Scientist: The target is a DUF3168 domain-containing protein from Sphingomonadaceae: MSAEGVLQAAVLAALRGDAVLAAGLNGVFEGPAVKASTPYAELGDLLSVDWGTKTHAGREVRVGVTLRDAAATAVRVRWLAEVAGAAIERCPRDLDGWRVASVALVRMRVLRGPPGQWSAVVEYRVRMMAA

The starting binder is: SEREALIREVEEMAEAFREGRQKPSKVVVDAAIGAGRDPAEVAEEIDLDNPTREQVEAAVAEALRVLRA

The predicted pose of the binder on its target:
């Protein structure tokens, strides 16, 4: 299985298995959610580039999670975004056929939408080597 | 104000819970956030898979106490 595939499965399991997110979110979806109740999270397409050596395959993968909320303030989406980031950081490092070498936060941003609507974008850079 | 909005949201969530329209665990998480607490810390104190009614009501009461102070 590809680095992207094993990482996507691990991140999805980490987000869905986190006790706070399981309680606080109405769902964690792969790609854009359709008719989902806020708050919810969307795991974006994992994009990758080569990070290998001559003898071992390696990938650098960008992991993006967008949380969406409808509330008077951004307080809830901000906290849930922080919990999502922590869950990603706690993913297992040994993934079927791959080892995670590093997990680095790239950005965590709260965006205002139309009145009463909020998004939070959580992006990580994950570097992996074939094991 | 943002504080007044948070109070209304906590009150609405508590009403939904008492009427059986909301999960106990979601109420605990949302109340913790309303009280300005890190919900991950609350998850260490309360089993979110099975919070008691007393735990839910205590979380709501604390959130309202903090917001109304």
């Amino acid at each position: 299985m590809s680095a992207e595939g094993v990482l996507q499965a691990a991140v999805l399991a980490a987000l869905r298995g986190d006790a706070v997110l399981a309680a606080g979110l109405n769902g964690v979806f792969e790609g854009p959610a359709v008719k989902a109740s806020t708050p919810y999270a969307e795991l974006g397409d994992l994009l990758s580039v080569d990070w290998g050596t001559k003898t071992h395959a390696g990938r650098e993968v960008r992991v993006g999670v967008t949380l969406r909320d409808a509330a008077a303030t951004a307080v809830r989406v901000r906290w849930l975004a922080e919990v999502a980031g922590a869950a990603i950081e706690r993913c297992p490092r040994d993934l079927d056929g791959w080892r995670v070498a590093s997990v680095a936060l790239v950005r965590m941003r709260v965006l205002r939408g139309p009145p009463g609507q909020w998004s939070a974008v959580v992006e990580y850079r994950v570097r992996m080597m074939a094991a | 104000s943002e504080r007044e909005a948070l109070i209304r949201e906590v009150e609405e969530m508590a009403e939904a819970f008492r009427e059986g329209r909301q999960k106990p665990s979601k109420v605990v998480v949302d109340a913790a956030i309303g009280a300005g607490r890190d919900p991950a810390e609350v998850a260490e104190e309360i089993d979110l898979d099975n919070p008691t009614r007393e735990q839910v009501e205590a979380a709501v009461a604390e959130a309202l106490r903090v917001l109304r102070a």

All structures and binding outcomes here are computer predictions, not measurements.

The first mutant is V29A/L48Q. Binder V29, in helix 2, rests against target V20, and loop residue L48 against target A19 and V20. Is it a better binder, worse, or equivalent?

Colleague: Far worse, by prediction, with no reliable placement on the target. Alanine is smaller and glutamine polar, so both may remove nonpolar cover from target V20.

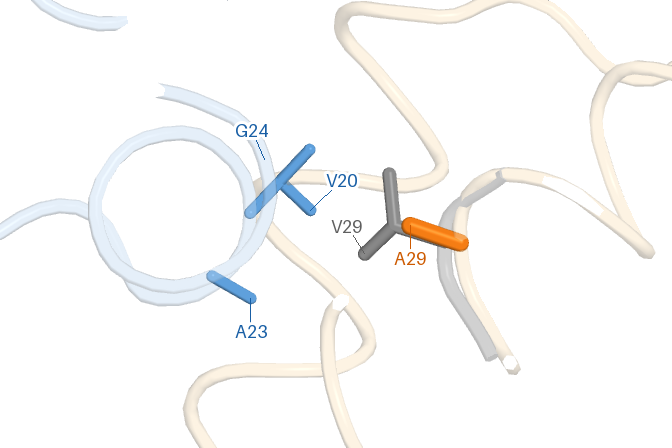
V29A overlaid on the earlier pose, with the old side chain gray, the new one orange, and target V20, A23 and G24 blue. Each close-up shows one of several predicted models, with close polar atoms joined by dashes; the text counts only contacts that most of the models share.

Scientist: In binder helix 2, S25 touches target A23, while I33 lies against target V75, R76 and W79. Would S25T/I33F be a stronger or weaker candidate?

Colleague: Much weaker, the prediction suggests, and its bound position is uncertain. The ring or threonine's extra methyl could crowd the interface, but their effects aren't separated.

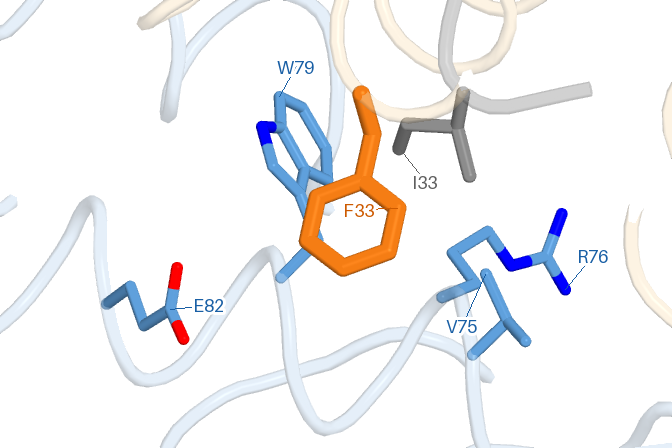
I33F with target V75, R76, W79 and E82.

Scientist: K26M/I33Y changes that isoleucine again, along with a helix 2 lysine close to the target's likewise positive R76. Should it go into affinity maturation?

Colleague: No; it is predicted to undermine binding severely, and no clear complex emerges. Methionine should relieve charge repulsion, but any benefit may be outweighed by tyrosine's bulk.

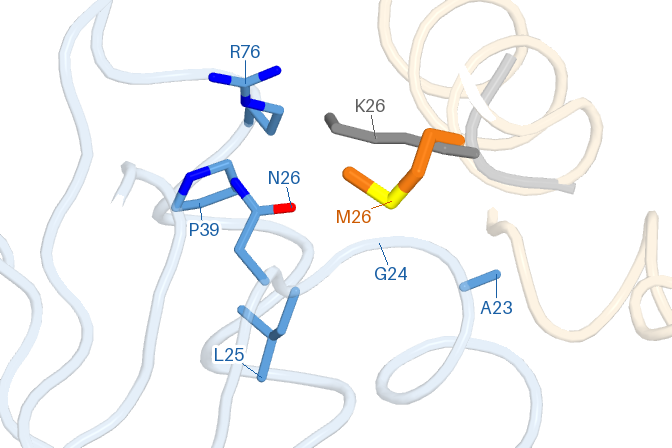
K26M overlaid on the earlier pose, with target A23, G24, N26 and R76.

Scientist: Binder loop residue K23 hydrogen-bonds to the backbone of target A22. Does K23R impair binding?

Colleague: No, it improves predicted binding and becomes the current lead. Arginine hydrogen-bonds to the backbones of target A22, A23 and L25, and to N26, while binder V29 gains contact with target G24. Arginine's broad tip carries several hydrogen-bond donors, which probably suits this spot where a target helix gives way to a loop.

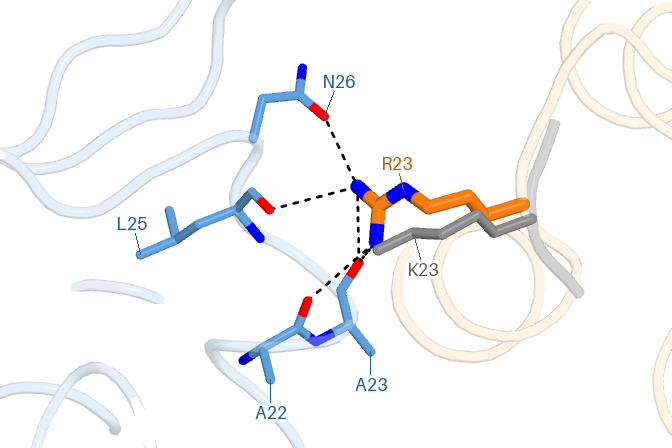
K23R with target A22, A23, L25 and N26.

Scientist: With R23 in place, consider P39G/A40F in helix 3. Binder P39 sits against target V20 and W79, and A40 just grazes that valine. Better, worse, or equivalent?

Colleague: Computed binding is far worse, without a dependable arrangement. Glycine gives up proline's rigidity and nonpolar surface, while phenylalanine may need too much room.

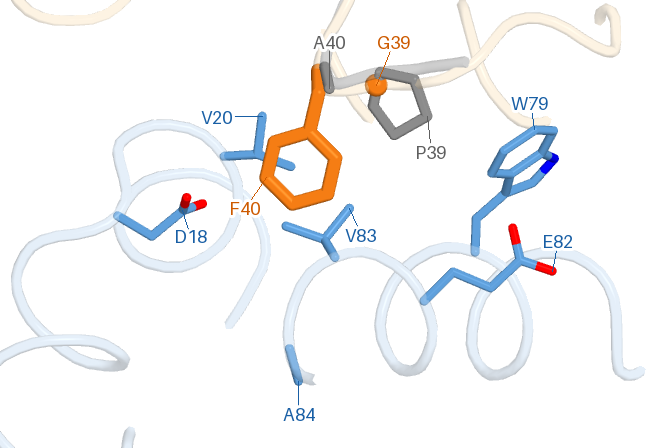
P39G/A40F overlaid on the earlier pose, with target V20, W79 and V83.

Scientist: S25E/P39I replaces the same proline, plus the serine touching target A23. Is that a stronger or weaker candidate?

Colleague: Much weaker, it seems; the prediction finds no convincing fit. Isoleucine is nonpolar too, so proline's particular shape may matter, though the added glutamate complicates that reading.

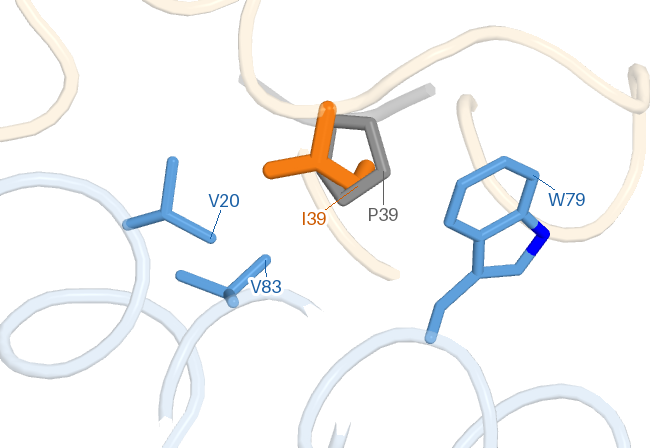
P39I overlaid on the earlier pose, with target V20, W79 and V83.

Scientist: Binder D30, in helix 2, forms a salt bridge with target R76, and binder A40 brushes target V20. Should D30M/A40V go forward?

Colleague: No; expected binding falls sharply, and the new contacts are uncertain. Methionine cannot preserve the charge pair, and branched valine suits a helix less well than alanine. Either could contribute.

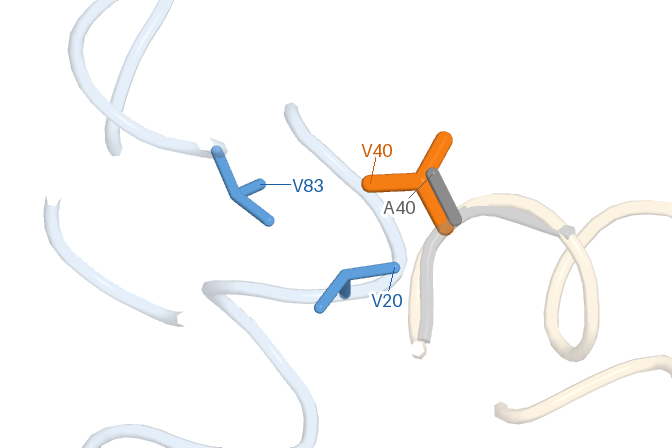
A40V overlaid on the earlier pose, with target V20 and V83.

Scientist: Binder E9, in helix 1, hydrogen-bonds to the backbone of target A72, while binder R23 engages target A22, A23, L25 and N26. Does E9F/R23W impair binding?

Colleague: Yes, predicted binding is badly impaired, with no trustworthy pose. Phenylalanine's side chain cannot make glutamate's hydrogen bond, and tryptophan's single donor probably cannot sustain arginine's network.

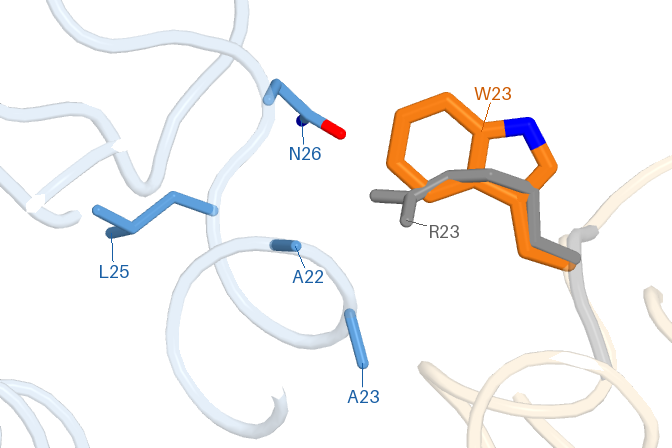
R23W overlaid on the earlier pose, with target A22, A23, L25 and N26.

Scientist: Binder E2, early in helix 1, leans on target T73, and I33 on target V75, R76 and W79. How does E2P/I33F compare with the current lead?

Colleague: It is modelled as a far worse binder and cannot be placed reliably. Proline might alter the start of the helix. Every aromatic at binder position 33 has also accompanied a large loss, suggesting crowding, although none appears alone.

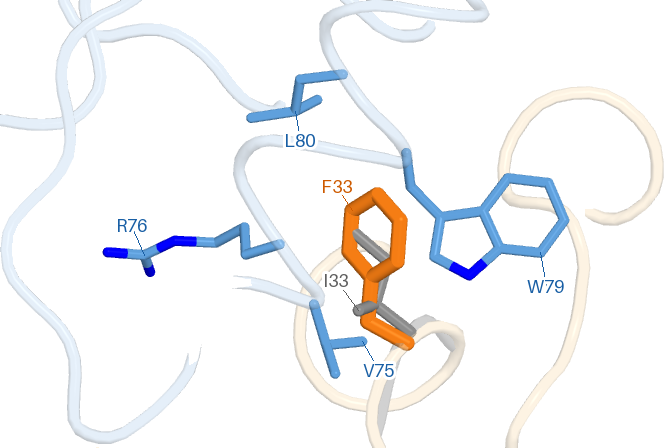
I33F overlaid on the earlier pose, with target V75, R76, W79 and L80.

Scientist: A40H changes only the helix 3 alanine that skims target V20. Stronger or weaker?

Colleague: Much weaker, as predicted. Histidine reaches target V83, but binder V29 loses contact with target G24. The larger side chain may nudge the binder out of its seat, so a new contact need not be a gain.

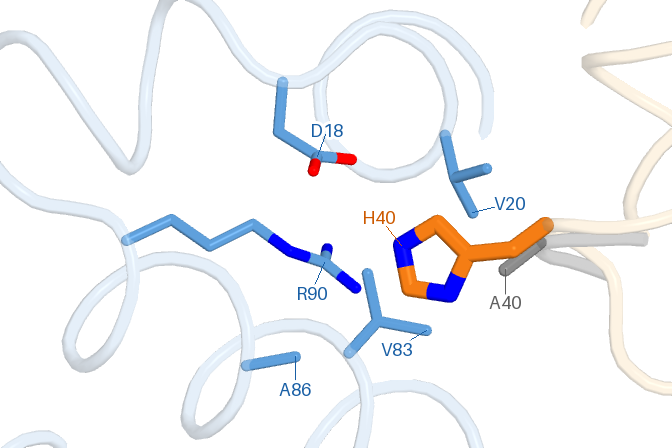
A40H with target D18, V20, V83, A86 and R90.

Scientist: E2I/D30E alters the binder's contact with target T73 and its salt bridge to target R76. Does it belong in affinity maturation?

Colleague: No; it seems to undermine computed binding heavily, leaving no well-defined complex. Glutamate keeps the charge but adds length, which might spoil the bridge's geometry. The isoleucine could also be responsible.

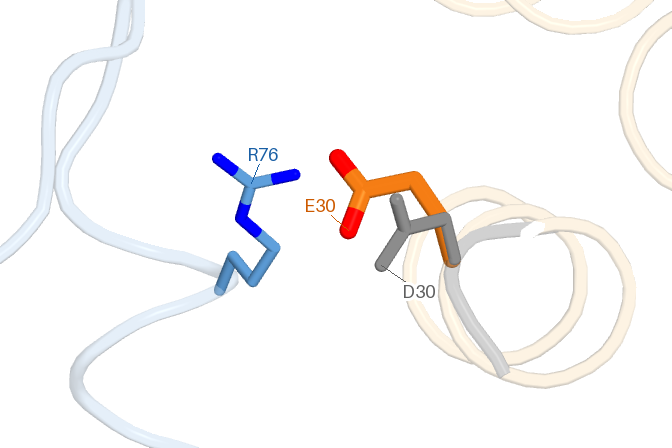
D30E overlaid on the earlier pose, with target R76.

Scientist: E2D/A40L shortens the glutamate beside target T73 and enlarges the alanine near target V20. Is binding impaired?

Colleague: Yes, severely in the prediction, and the pose is unreliable. Given A40H, leucine's size is a plausible cause, though the shorter acid might also lose its reach.

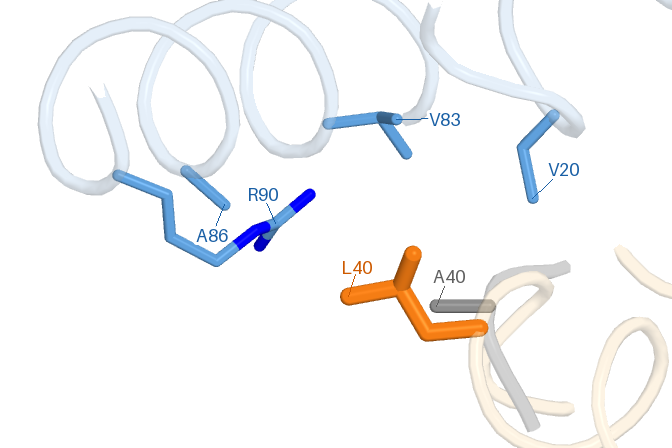
A40L with target V20, V83, A86 and R90.

Scientist: Neither binder G34, in helix 2, nor A69, at the chain's end, has a steady target contact. Is G34F/A69S better, worse, or equivalent?

Colleague: A better binder, by prediction, so both replacements join R23 in the current lead. F34 settles against target V75 and R76, while S69 still has no consistent partner. Binder I33 gains target L80, although binder V29 eases away from target V20 and G24. The ring probably helps by covering the valine and arginine's hydrocarbon stem, but no mutant isolates it from A69S.

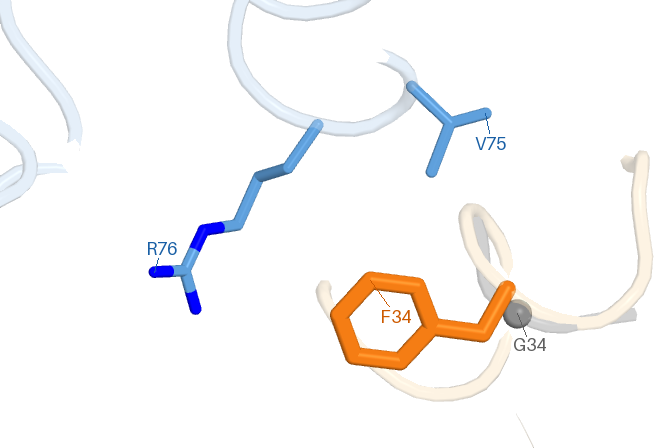
G34F with target V75 and R76.

Scientist: In this lead, binder L6 in helix 1 touches target T73, and binder K26 remains near target R76. Would L6F/K26E be stronger or weaker?

Colleague: Much weaker, according to the prediction. The binder adopts a different pose, with F6 lacking a steady contact and E26 against target T53. Reversing the charge looks attractive on paper, but no bridge to target R76 appears. Either replacement could drive the shift.

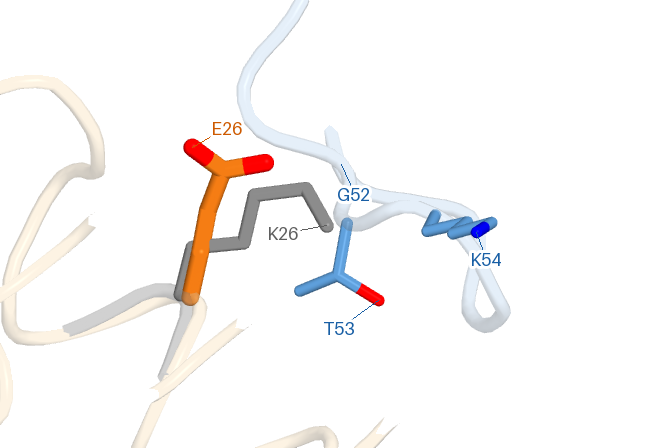
K26E with target G52, T53 and K54, with the earlier binder overlaid on the new pose.

Scientist: Binder V29 now only brushes target V20, A23 and G24. Should V29T go into affinity maturation?

Colleague: No; predicted binding drops steeply. Threonine makes the same light contacts, so those don't explain the loss. One possibility is that its hydroxyl becomes shielded from water without finding a hydrogen-bond partner.

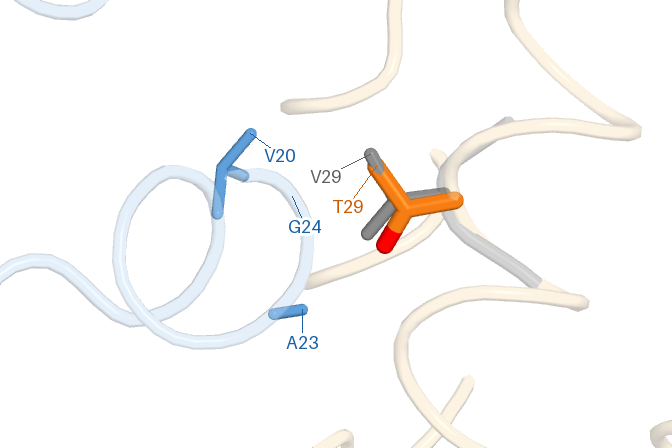
V29T with target V20, A23 and G24.

Scientist: E9V replaces the binder glutamate that hydrogen-bonds to the backbone of target A72. Does it impair binding?

Colleague: No; modelled binding is left about intact, and the current lead stays. Valine makes no steady target contact, suggesting that the hydrogen bond adds little, perhaps because water serves as well.

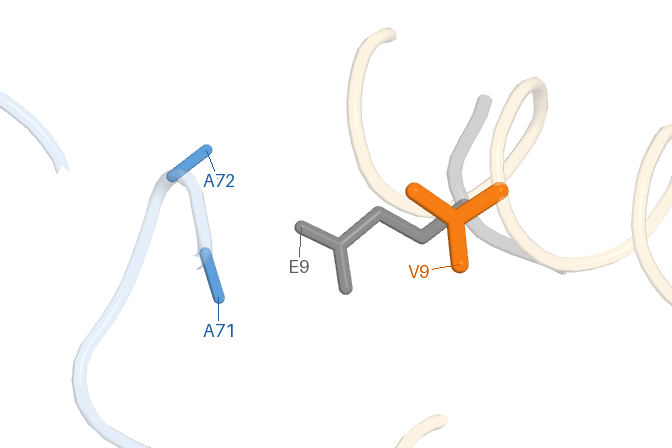
E9V with target A71 and A72.

Scientist: E9L/I33A changes that glutamate and the isoleucine now nestled among target V75, R76, W79 and L80. Better, worse, or equivalent?

Colleague: Roughly equivalent in predicted binding, so it isn't carried forward. L9 has no steady contact, while A33 retains target R76 and W79. Binder V29 closes onto target V20, A23 and G24, but binder R23 loses its bonds to target A22, L25 and N26. The binder may resettle, trading one set of contacts for another.

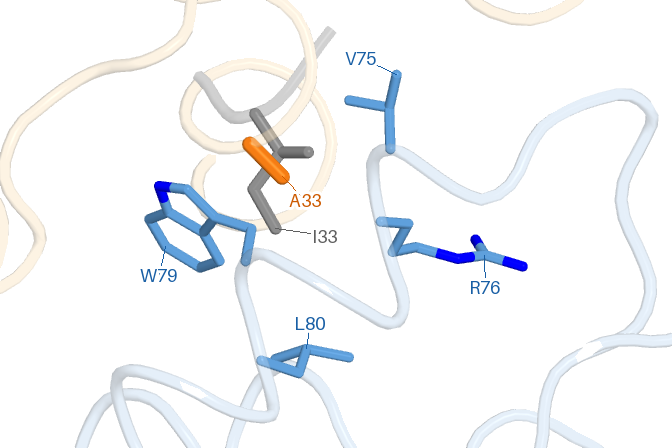
I33A with target V75, R76, W79 and L80.

Scientist: Binder S25 rests on target A23, and binder A43, in helix 3, lightly touches target V20. Should S25E/A43V go forward?

Colleague: Optional; computed binding seems unaffected, and the current lead is kept. E25 still meets target A23, V43 grazes target A19 and V20, and binder L48 loses its contact with V20. This tolerance points toward the proline replacement as the trouble in S25E/P39I, though the backgrounds differ.

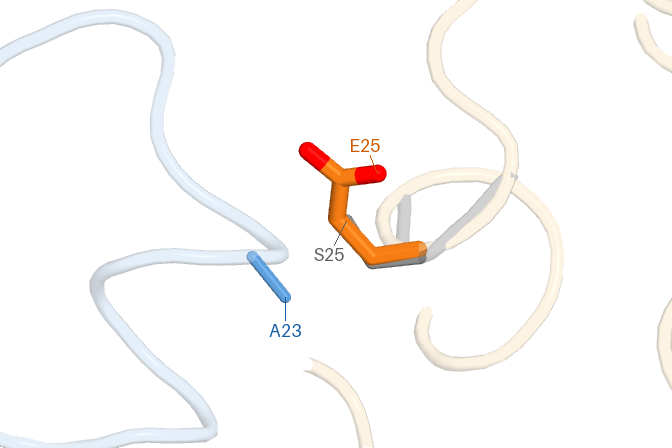
S25E with target A23.

Scientist: Which design is best overall?

Colleague: K23R/G34F/A69S, which is predicted to bind far better than the starting design, with a confidently modelled interface. Its sequence is: SEREALIREVEEMAEAFREGRQRPSKVVVDAAIFAGRDPAEVAEEIDLDNPTREQVEAAVAEALRVLRS

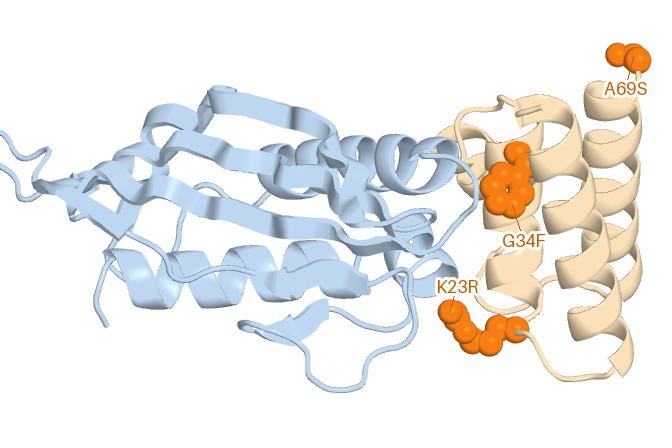
The whole final complex, with the target pale blue, the binder pale orange, and the K23R, G34F and A69S side chains as orange spheres.

Scientist: What does this target want from a binder?

Colleague: The predictions favor a hydrogen-bonding anchor beside closely fitted nonpolar contacts. Arginine at binder position 23 supplies the anchor, reaching target A22, A23, L25 and N26, and is the only improvement isolated by a single replacement. On binder helix 2, they favor isoleucine at 33 and, probably, phenylalanine at 34 over the patch around target V75 and R76, with aspartate at 30 pairing with that arginine. Nonpolar V29, P39 and L48 on the binder surround target V20, and the proline also meets target W79.

The clearest things to avoid are polar threonine at binder position 29 and histidine at 40, where every enlargement accompanies a large predicted loss. Aromatics at 33, tryptophan at 23, and replacing D30 or P39 also look risky, though that evidence comes from paired replacements. Binder position 9 is tolerant, and alanine at 33, glutamate at 25 and valine at 43 are accepted in the combinations tried. Added bulk seems most promising at 34, where a ring can reach target surface that glycine leaves uncovered.